# Side-chain replacements in a minibinder against a Hyphomicrobiales response regulator

The starting design is an 85-residue minibinder modelled with one strand paired to its target and two helices packed against it. The target is a response regulator from Hyphomicrobiales, possibly a single domain of that protein. All structures and binding effects described here come from computation, and none is measured.

Target sequence: MNALLRLVPAGPPRRAGHIASKTTTEQPGNGHQRPSTVLVVEDEILIRMPVADYLRDCGYRVLEASNAAEAQALFRASEPIEIVFSDVNMPGGMNGFALAQWVRQEYPDVRIILTSGIASTARNAEQVCAEGSFLEKPYSYEALAAHIKRLLAAGV

Starting binder: SKEAFERLVRVAKRHMRYFRRANPGQLELDRFVEHYVEFLKFNGYTGVKVKRLSENKYRIRLKYKEHRFTIIASKEGDSIYLDIR

Predicted complex (target, then binder):
């Protein structure tokens, strides 16, 4: 079996924005519960976009941030966020550990999941994320969804 | 098997769509392959090995369960091609 696939360059940015609106979180809500909101913090767009899409397909409302400052701005804008899923290793001034500490201090009801591609970071993440989960890269999308479901089911 | 091959084709198409959205304009083969390797690992592929065959061509070998695949990633003109074997 053989397949030949061709990728042609994208057109002007207007097309990208138009296509993005096609995947809105507009789900027929016959129930009264609004979806839980997951904030995905990941600087690499090619990791962030597929994860965010997967979680939206699972029924979550997903907010995206490419760094800690963007994540903090979403919290300060009073977004109702239940879970933060953040990469530990982000370029810039604040890494995922510092973001997690800030979230715990300022928003104690928000649950935290950290991820890293560095195995030694896993031991440090458990210290920072007392009840939180840690997912070593590469993680499965199913494992992430199961962690989120577990944390939400645990309640307060 | 046919199912394992079709799965790999779907995964490749997803990477192509995401890569195009993230990289408007000119496509860079080296960056495409670098991110594709990570995407393959996220989608359960193991033993992922990459060899640069020329300036515009890479060979990617990978495993899924008991199946082995070879992908030739190349750039010709402004387009990137994946030849899945």
């Amino acid at each position: 079996m053989n397949a030949l696939l061709r990728l042609v360059p994208a057109g002007p940015p207007r097309r990208a924005g138009h296509i993005a609106s096609k995947t809105t979180t507009e789900q027929p809500g016959n129930g009264h519960q609004r979806p839980s909101t997951v904030l995905v913090v990941e600087d690499e767009i090619l990791i962030r976009m597929p994860v965010a899409d997967y979680l939206r397909d699972c029924g979550y409302r997903v907010l995206e941030a490419s760094n800690a400052a963007e994540a903090q701005a979403l919290f300060r804008a009073s977004e109702p966020i239940e879970i933060v899923f953040s990469d530990v290793n982000m370029p810039g001034g604040m890494n995922g550990f510092a973001l997690a500490q800030w979230v715990r201090q300022e928003y104690p009801d928000v649950r935290i999941i950290l991820t890293s591609g560095i195995a030694s970071t896993a031991r440090n993440a458990e210290q920072v994320c007392a009840e939180g989960s840690f997912l070593e890269k590469p993680y499965s999308y199913e494992a992430l969804a199961a962690h989120i479901k577990r944390l939400l089911a645990a309640g307060v | 098997s046919k199912e394992a091959f079709e799965r790999l084709v779907r995964v490749a198409k997803r990477h192509m769509r995401y890569f195009r959205r993230a990289n408007p304009g000119q496509l860079e083969l080296d960056r495409f392959v670098e991110h594709y390797v990570e995407f393959l690992k996220f989608n359960g592929y193991t033993g992922v090995k990459v060899k640069r065959l020329s300036e515009n061509k890479y060979r990617i070998r990978l495993k899924y369960k008991e199946h082995r695949f070879t992908i030739i990633a190349s750039k010709e003109g402004d387009s990137i091609y994946l030849d899945i074997r």

Strand 4 of the binder forms backbone hydrogen bonds with Ala3, Leu5 and Leu7 in the target's N-terminal segment. Helix 1 lies along that segment and continues to the target helix bearing Leu46, Pro50 and Asp53. Helix 2 also touches this target helix and reaches target Pro138, Tyr139 and Tyr141. Each mutant is made from the best design so far and compared with it, and every replacement is in the binder.

## 1. K2R

Lys2, at the start of helix 1, packs against target Met1. Its replacement by arginine is predicted to be neutral, and the starting design is retained. Arg2 makes the same contact, as expected of another long, positively charged side chain.

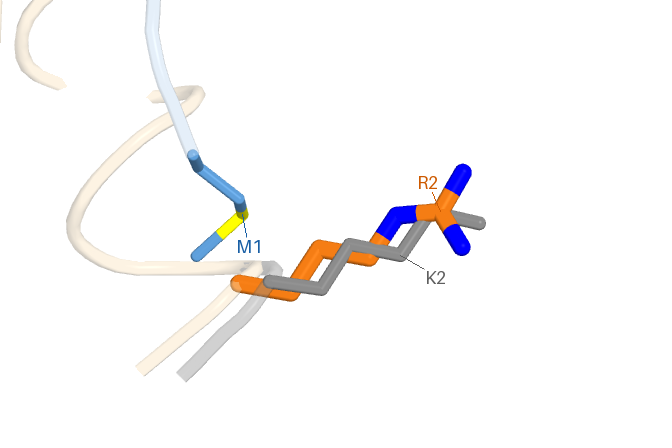
K2R beside target Met1, with the old side chain in gray, the new one in orange and the target in blue. The close-ups each come from a single predicted structure, whose polar contacts are dashed; the text counts only contacts that most of the models share.

## 2. E3P and I80L

Glu3 in helix 1 has no steady target contact, while Ile80 in strand 4 hydrogen-bonds through its backbone to target Leu7. The mutant is a better predicted binder and becomes the best design so far.

Leu80 keeps the hydrogen bond and adds packing against Leu7, whereas Pro3 stays off the target. Binder Phe39, Phe42 and Asn43 gain contacts with target Tyr141, and binder Ala22 loses target Ile45. Leucine, which branches farther from the backbone than isoleucine, may fit Leu7 better, but the two replacements are not separated.

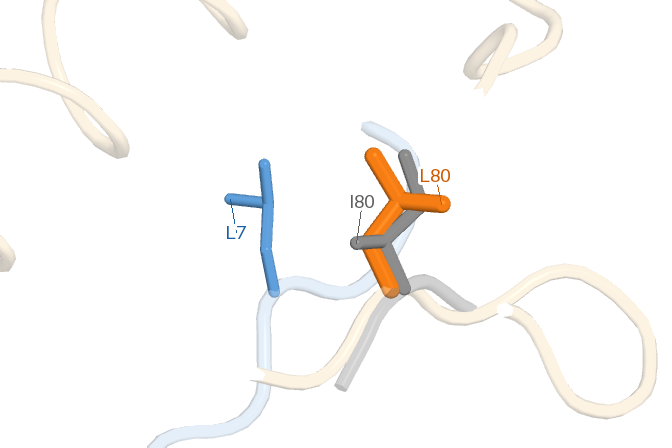
I80L with target Leu7.

## 3. H35Q and E38L

Both positions lie in helix 2, where His35 packs against target Glu44 and Leu46, and Glu38 only grazes target Ile47. Predicted affinity is much lower, so neither replacement is kept.

Gln35 retains Leu46 but loses Glu44, and Leu38 now packs against Ile47. The added hydrophobic contact may not make up for losing the ring at position 35, although removing the charge at position 38 could also matter.

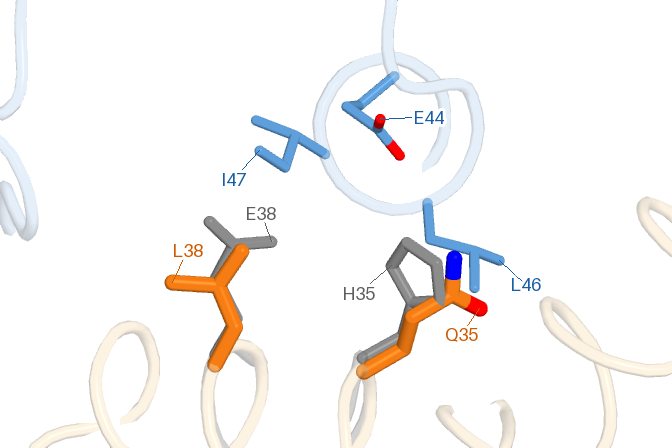
H35Q and E38L with target Glu44, Leu46 and Ile47.

## 4. Y18H and I84M

Tyr18 in helix 1 packs against target Met49, Pro50 and Asp53 and hydrogen-bonds to Asp53. Ile84 in strand 4 pairs through its backbone with target Ala3. The predicted effect is negative, and the mutant is dropped.

His18 preserves the hydrogen bond but no longer packs against Asp53. Met84 keeps its pairing and adds packing against target Ala3 and Leu5. The smaller ring may cover the target helix less well, or methionine may support the strand less well than β-branched isoleucine.

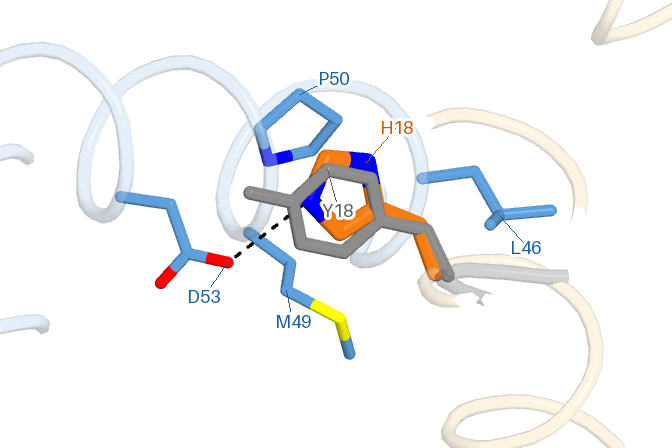
Y18H with target Leu46, Met49, Pro50 and Asp53.

## 5. R20V and L82W

Arg20 in helix 1 packs against target Leu7 and Ala10 and hydrogen-bonds to the backbone of Val8. Leu82 in strand 4 makes a backbone hydrogen bond with target Leu5. The pair is computed to be strongly unfavorable and is discarded.

The mutant cannot be placed reliably on the target, so its contacts are unknown. Valine lacks arginine's reach and side-chain hydrogen-bond donors, and tryptophan may crowd the paired strands. Either could account for the result.

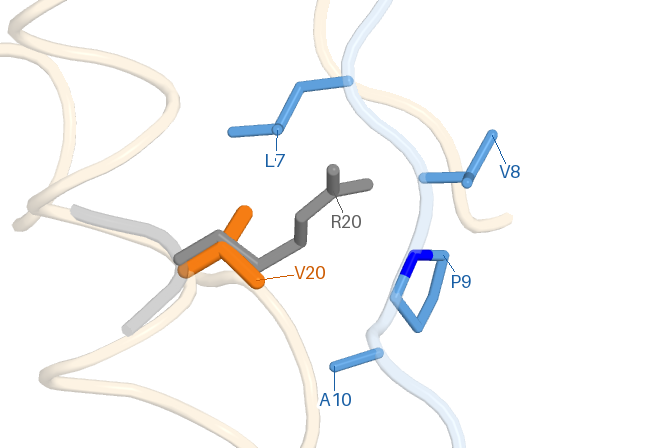
R20V with target Leu7, Val8, Pro9 and Ala10.

## 6. F5I and V9I

In helix 1, Phe5 rests on target Met1, Asn2 and Ala3, and Val9 on target Leu5. Predicted affinity is essentially unchanged, and the best design so far stands.

Ile5 touches only Asn2, and binder Lys2 loses Met1, while Ile9 reaches Ala3 as well as Leu5. The gain may offset the losses, or the tip of the target chain may contribute little.

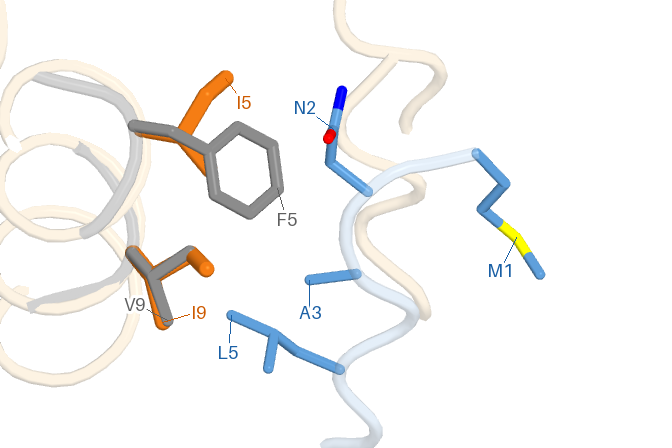
F5I and V9I with target Met1, Asn2, Ala3 and Leu5.

## 7. S1E and L27K

Ser1, at the binder's N terminus, just brushes target Met1. Leu27, in the loop after helix 1, packs against target Leu7, Val8 and Pro9. This mutant is a far poorer predicted binder and is set aside.

Its position on the target is too uncertain for contacts to be assigned. Placing a charged lysine against a nonpolar patch is the likelier cause, though a contribution from Glu1 is not excluded.

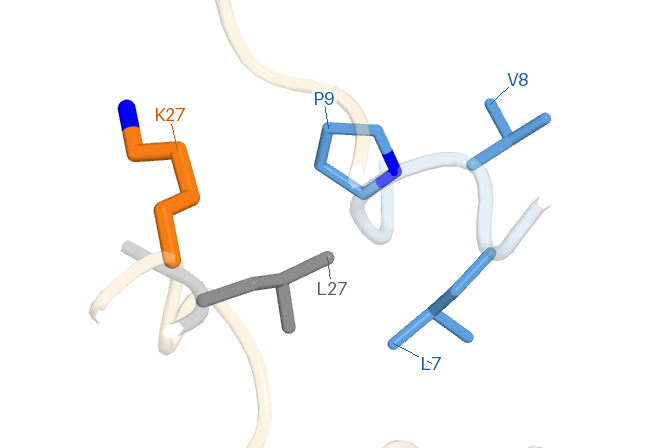
L27K with target Leu7, Val8 and Pro9.

## 8. D78R

Asp78, in the loop leading into strand 4, packs against target Pro9. Arginine here is predicted to be strongly deleterious and is not adopted.

Arg78 still touches Pro9, but binder Ser79 loses its packing against target Arg6, and binder Phe39 loses target Tyr141. Since the replacement is made alone, the loss belongs to it. A positive charge may be poorly suited to a target segment that carries Arg6, or the longer side chain may disturb the loop.

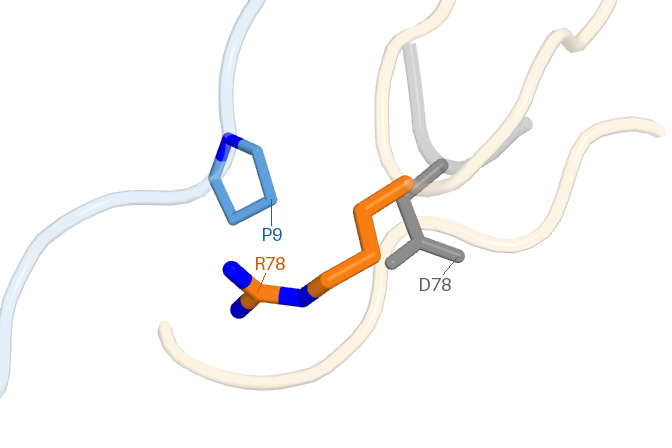
D78R with target Pro9.

## 9. N23L and N43K

Asn23, just past helix 1, makes marginal contact with target Leu46, and Asn43 in helix 2 packs against target Tyr141. The predicted effect is large and negative, so both asparagines stay.

Neither new residue touches the target steadily. Binder Phe39 loses target Pro50 and Tyr141, and binder Ala22 moves from target Leu46 to Ile45. This pattern suggests that the helices shift on the target, without showing which replacement is responsible.

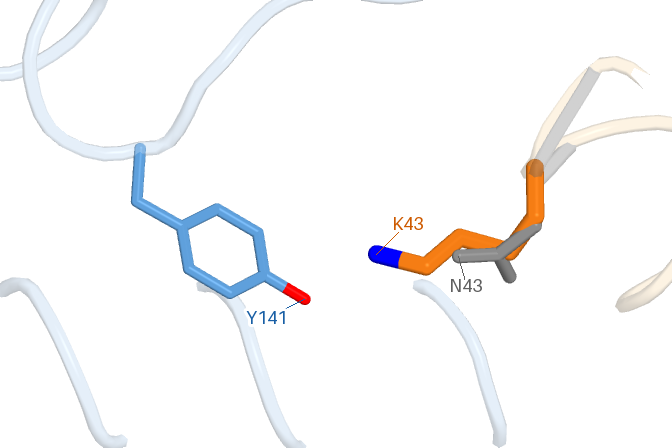
N43K with target Tyr141, showing the old binder superimposed on the new pose.

## 10. K41R and D78E

Lys41 in helix 2 packs against target Pro138, and loop residue Asp78 against target Pro9. Together the replacements are predicted to be neutral, and they are not carried forward.

Both proline contacts persist, although binder Arg21 loses its salt bridge to target Asp53. Each replacement conserves charge. The apparent tolerance of glutamate at position 78 suggests that the trouble with arginine there lies more in charge than in added length.

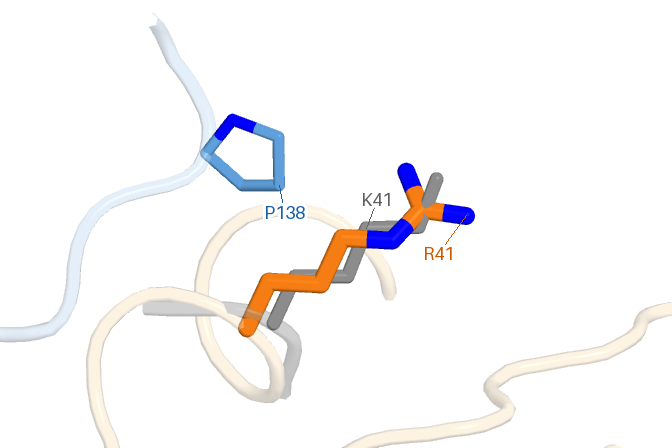
K41R with target Pro138.

## 11. F42M

Phe42 in helix 2 packs against target Ile47, Pro138, Tyr139 and Tyr141, and its backbone hydrogen-bonds to that of Tyr141. Predicted affinity is higher with methionine, and this mutant becomes the best design so far.

Met42 keeps the hydrogen bond and the packing against both tyrosines but gives up Ile47 and Pro138. The salt bridge from binder Arg21 to target Asp53 also disappears. These contacts do not explain the gain; a flexible side chain may simply fit with less strain than a rigid ring.

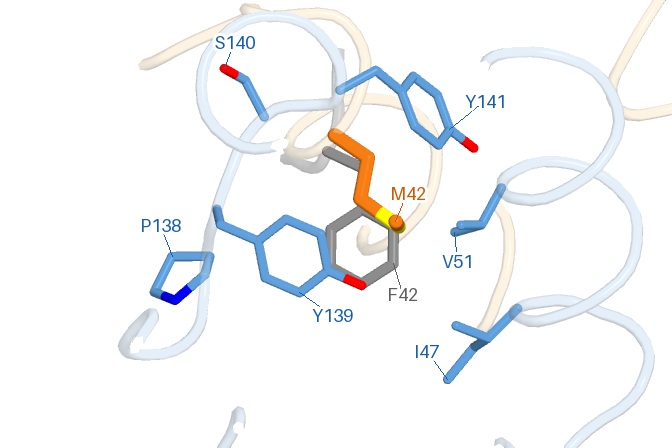
F42M with target Ile47, Val51, Pro138, Tyr139, Ser140 and Tyr141.

## 12. K13Y and P24L

Lys13 in helix 1 packs against target Leu5, while Pro24 in the following loop lightly touches target Ala10. The combination is computed to be highly unfavorable and is abandoned.

Tyr13 still meets Leu5, Leu24 grazes target Ile45 and Leu46, and binder His35 loses target Glu44. These modest changes do not readily account for so large an effect. One possibility is that proline's rigidity helps shape the loop.

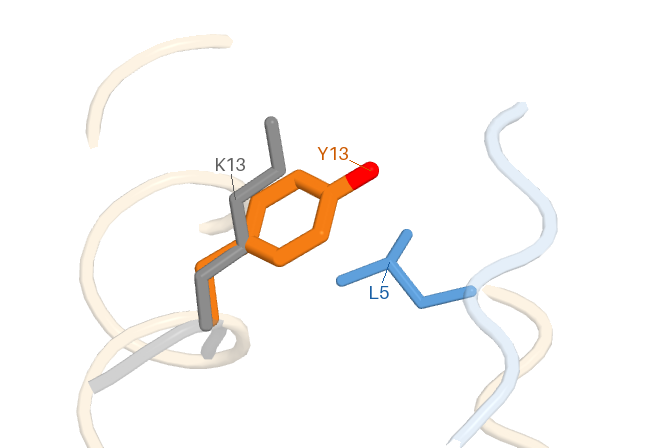
K13Y with target Leu5.

## 13. L27P and F32M

Loop residue Leu27 covers target Leu7, Val8 and Pro9, and Phe32 in helix 2 also packs against Leu7. The mutant is a much poorer predicted binder, leaving the best design so far unchanged.

Pro27 loses Val8, and Met32 has no steady target contact. Thinner hydrophobic cover around Leu7 is a plausible cause, and proline may also distort the loop. Both mutants that replace Leu27 fare badly, though each carries a second replacement.

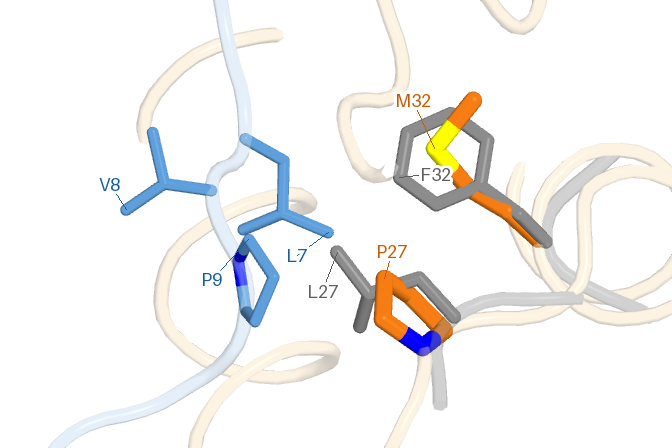
L27P and F32M with target Leu7, Val8 and Pro9.

## 14. H35Y and D83V

His35 in helix 2 packs against target Glu44 and Leu46, and Asp83 in strand 4 against target Leu4. The pair is predicted to be beneficial, and both replacements enter the best design so far.

Tyr35 keeps the histidine's contacts, extends to target Ile47 and hydrogen-bonds to Glu44. Val83 only skims target Ala3 and Leu4. A larger ring with a hydroxyl appears to suit this partly acidic, partly nonpolar site, consistent with the poor showing of the Gln35 mutant. Valine favors strands, however, and may share the credit.

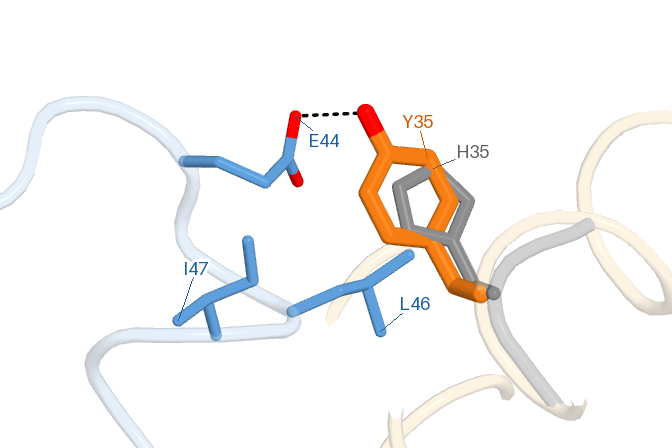
H35Y with target Glu44, Leu46 and Ile47.

## 15. R14K and F39Y

Arg14 in helix 1 makes no lasting target contact, and Phe39 in helix 2 packs against target Pro50 and Tyr141. The predicted effect is negligible, and neither replacement is retained.

Lys14 remains off the target, and Tyr39 makes the same contacts as phenylalanine. The ring probably does the work, with the hydroxyl adding no evident interaction.

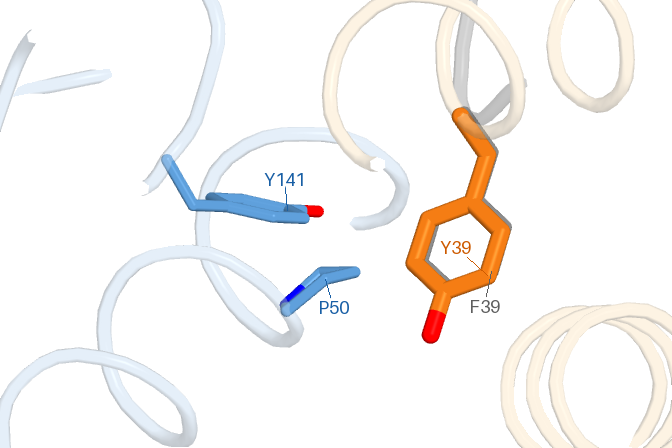
F39Y with target Pro50 and Tyr141.

## 16. F39Y and Y81D

Phe39, which touches target Pro50 and Tyr141, is again replaced, now together with Tyr81 in strand 4. Tyr81 packs against target Leu4 and Arg6 and hydrogen-bonds to Arg6. Predicted affinity is far lower, and the mutant is rejected.

Asp81 keeps Leu4 and forms a salt bridge with Arg6 but no longer packs against it, while Tyr39 loses Pro50. Helix 1 gains contacts with target Ala3, Pro50 and Asp57. In helix 2, Phe32 loses target Leu7, and Arg31 and Tyr35 lose their polar bonds to target Glu44. Because F39Y appears tolerated in the preceding mutant, Y81D is the likelier cause: a salt bridge may be a poor substitute for an aromatic ring across the paired strands.

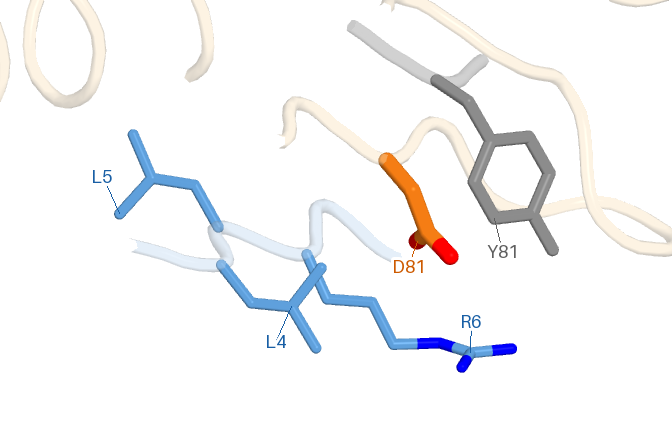
Y81D with target Leu4, Leu5 and Arg6.

## The best design and what the target favors

The best design overall is mutant 14, which carries E3P, H35Y, F42M, I80L and D83V. It is a far better predicted binder than the starting design, and its interface is modelled with confidence.

Final binder: SKPAFERLVRVAKRHMRYFRRANPGQLELDRFVEYYVEFLKMNGYTGVKVKRLSENKYRIRLKYKEHRFTIIASKEGDSLYLVIR

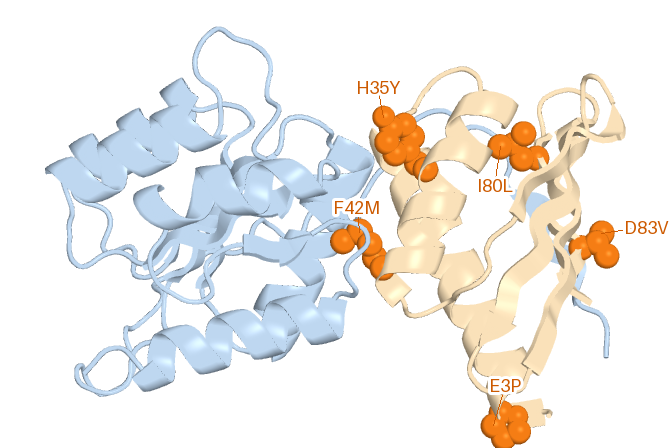
The whole final complex, with the target in pale blue, the binder in pale orange and the side chains that differ from the start as orange spheres.

At the target's N-terminal segment, the predictions favor backbone pairing through binder positions 80, 82 and 84, reinforced by side-chain packing. Leucines at 27 and 80 and phenylalanine at 32 cover target Leu7. Arginine at 20 reaches the backbone of target Val8, and tyrosine at 81 lies against target Leu4 and Arg6. Position 78 appears to suit an acidic residue.

Around the target helix, the predictions favor tyrosines at binder positions 18 and 35, which combine packing with hydrogen bonds to target Asp53 and Glu44, respectively. Near target Tyr141, they favor an aromatic ring at 39, flexible methionine at 42 and asparagine at 43. Conservative replacements at 2 and 41 seem to make little difference.

The predictions argue against arginine at 78 and, less directly, against aspartate at 81, lysine or proline at 27, and smaller side chains at 18, 20 and 35. Apart from K2R, D78R and F42M, these preferences rest on paired replacements and remain inferences. Extra contacts alone are a poor guide, since several mutants gain them while losing predicted affinity and Met42 improves it while touching less of the target.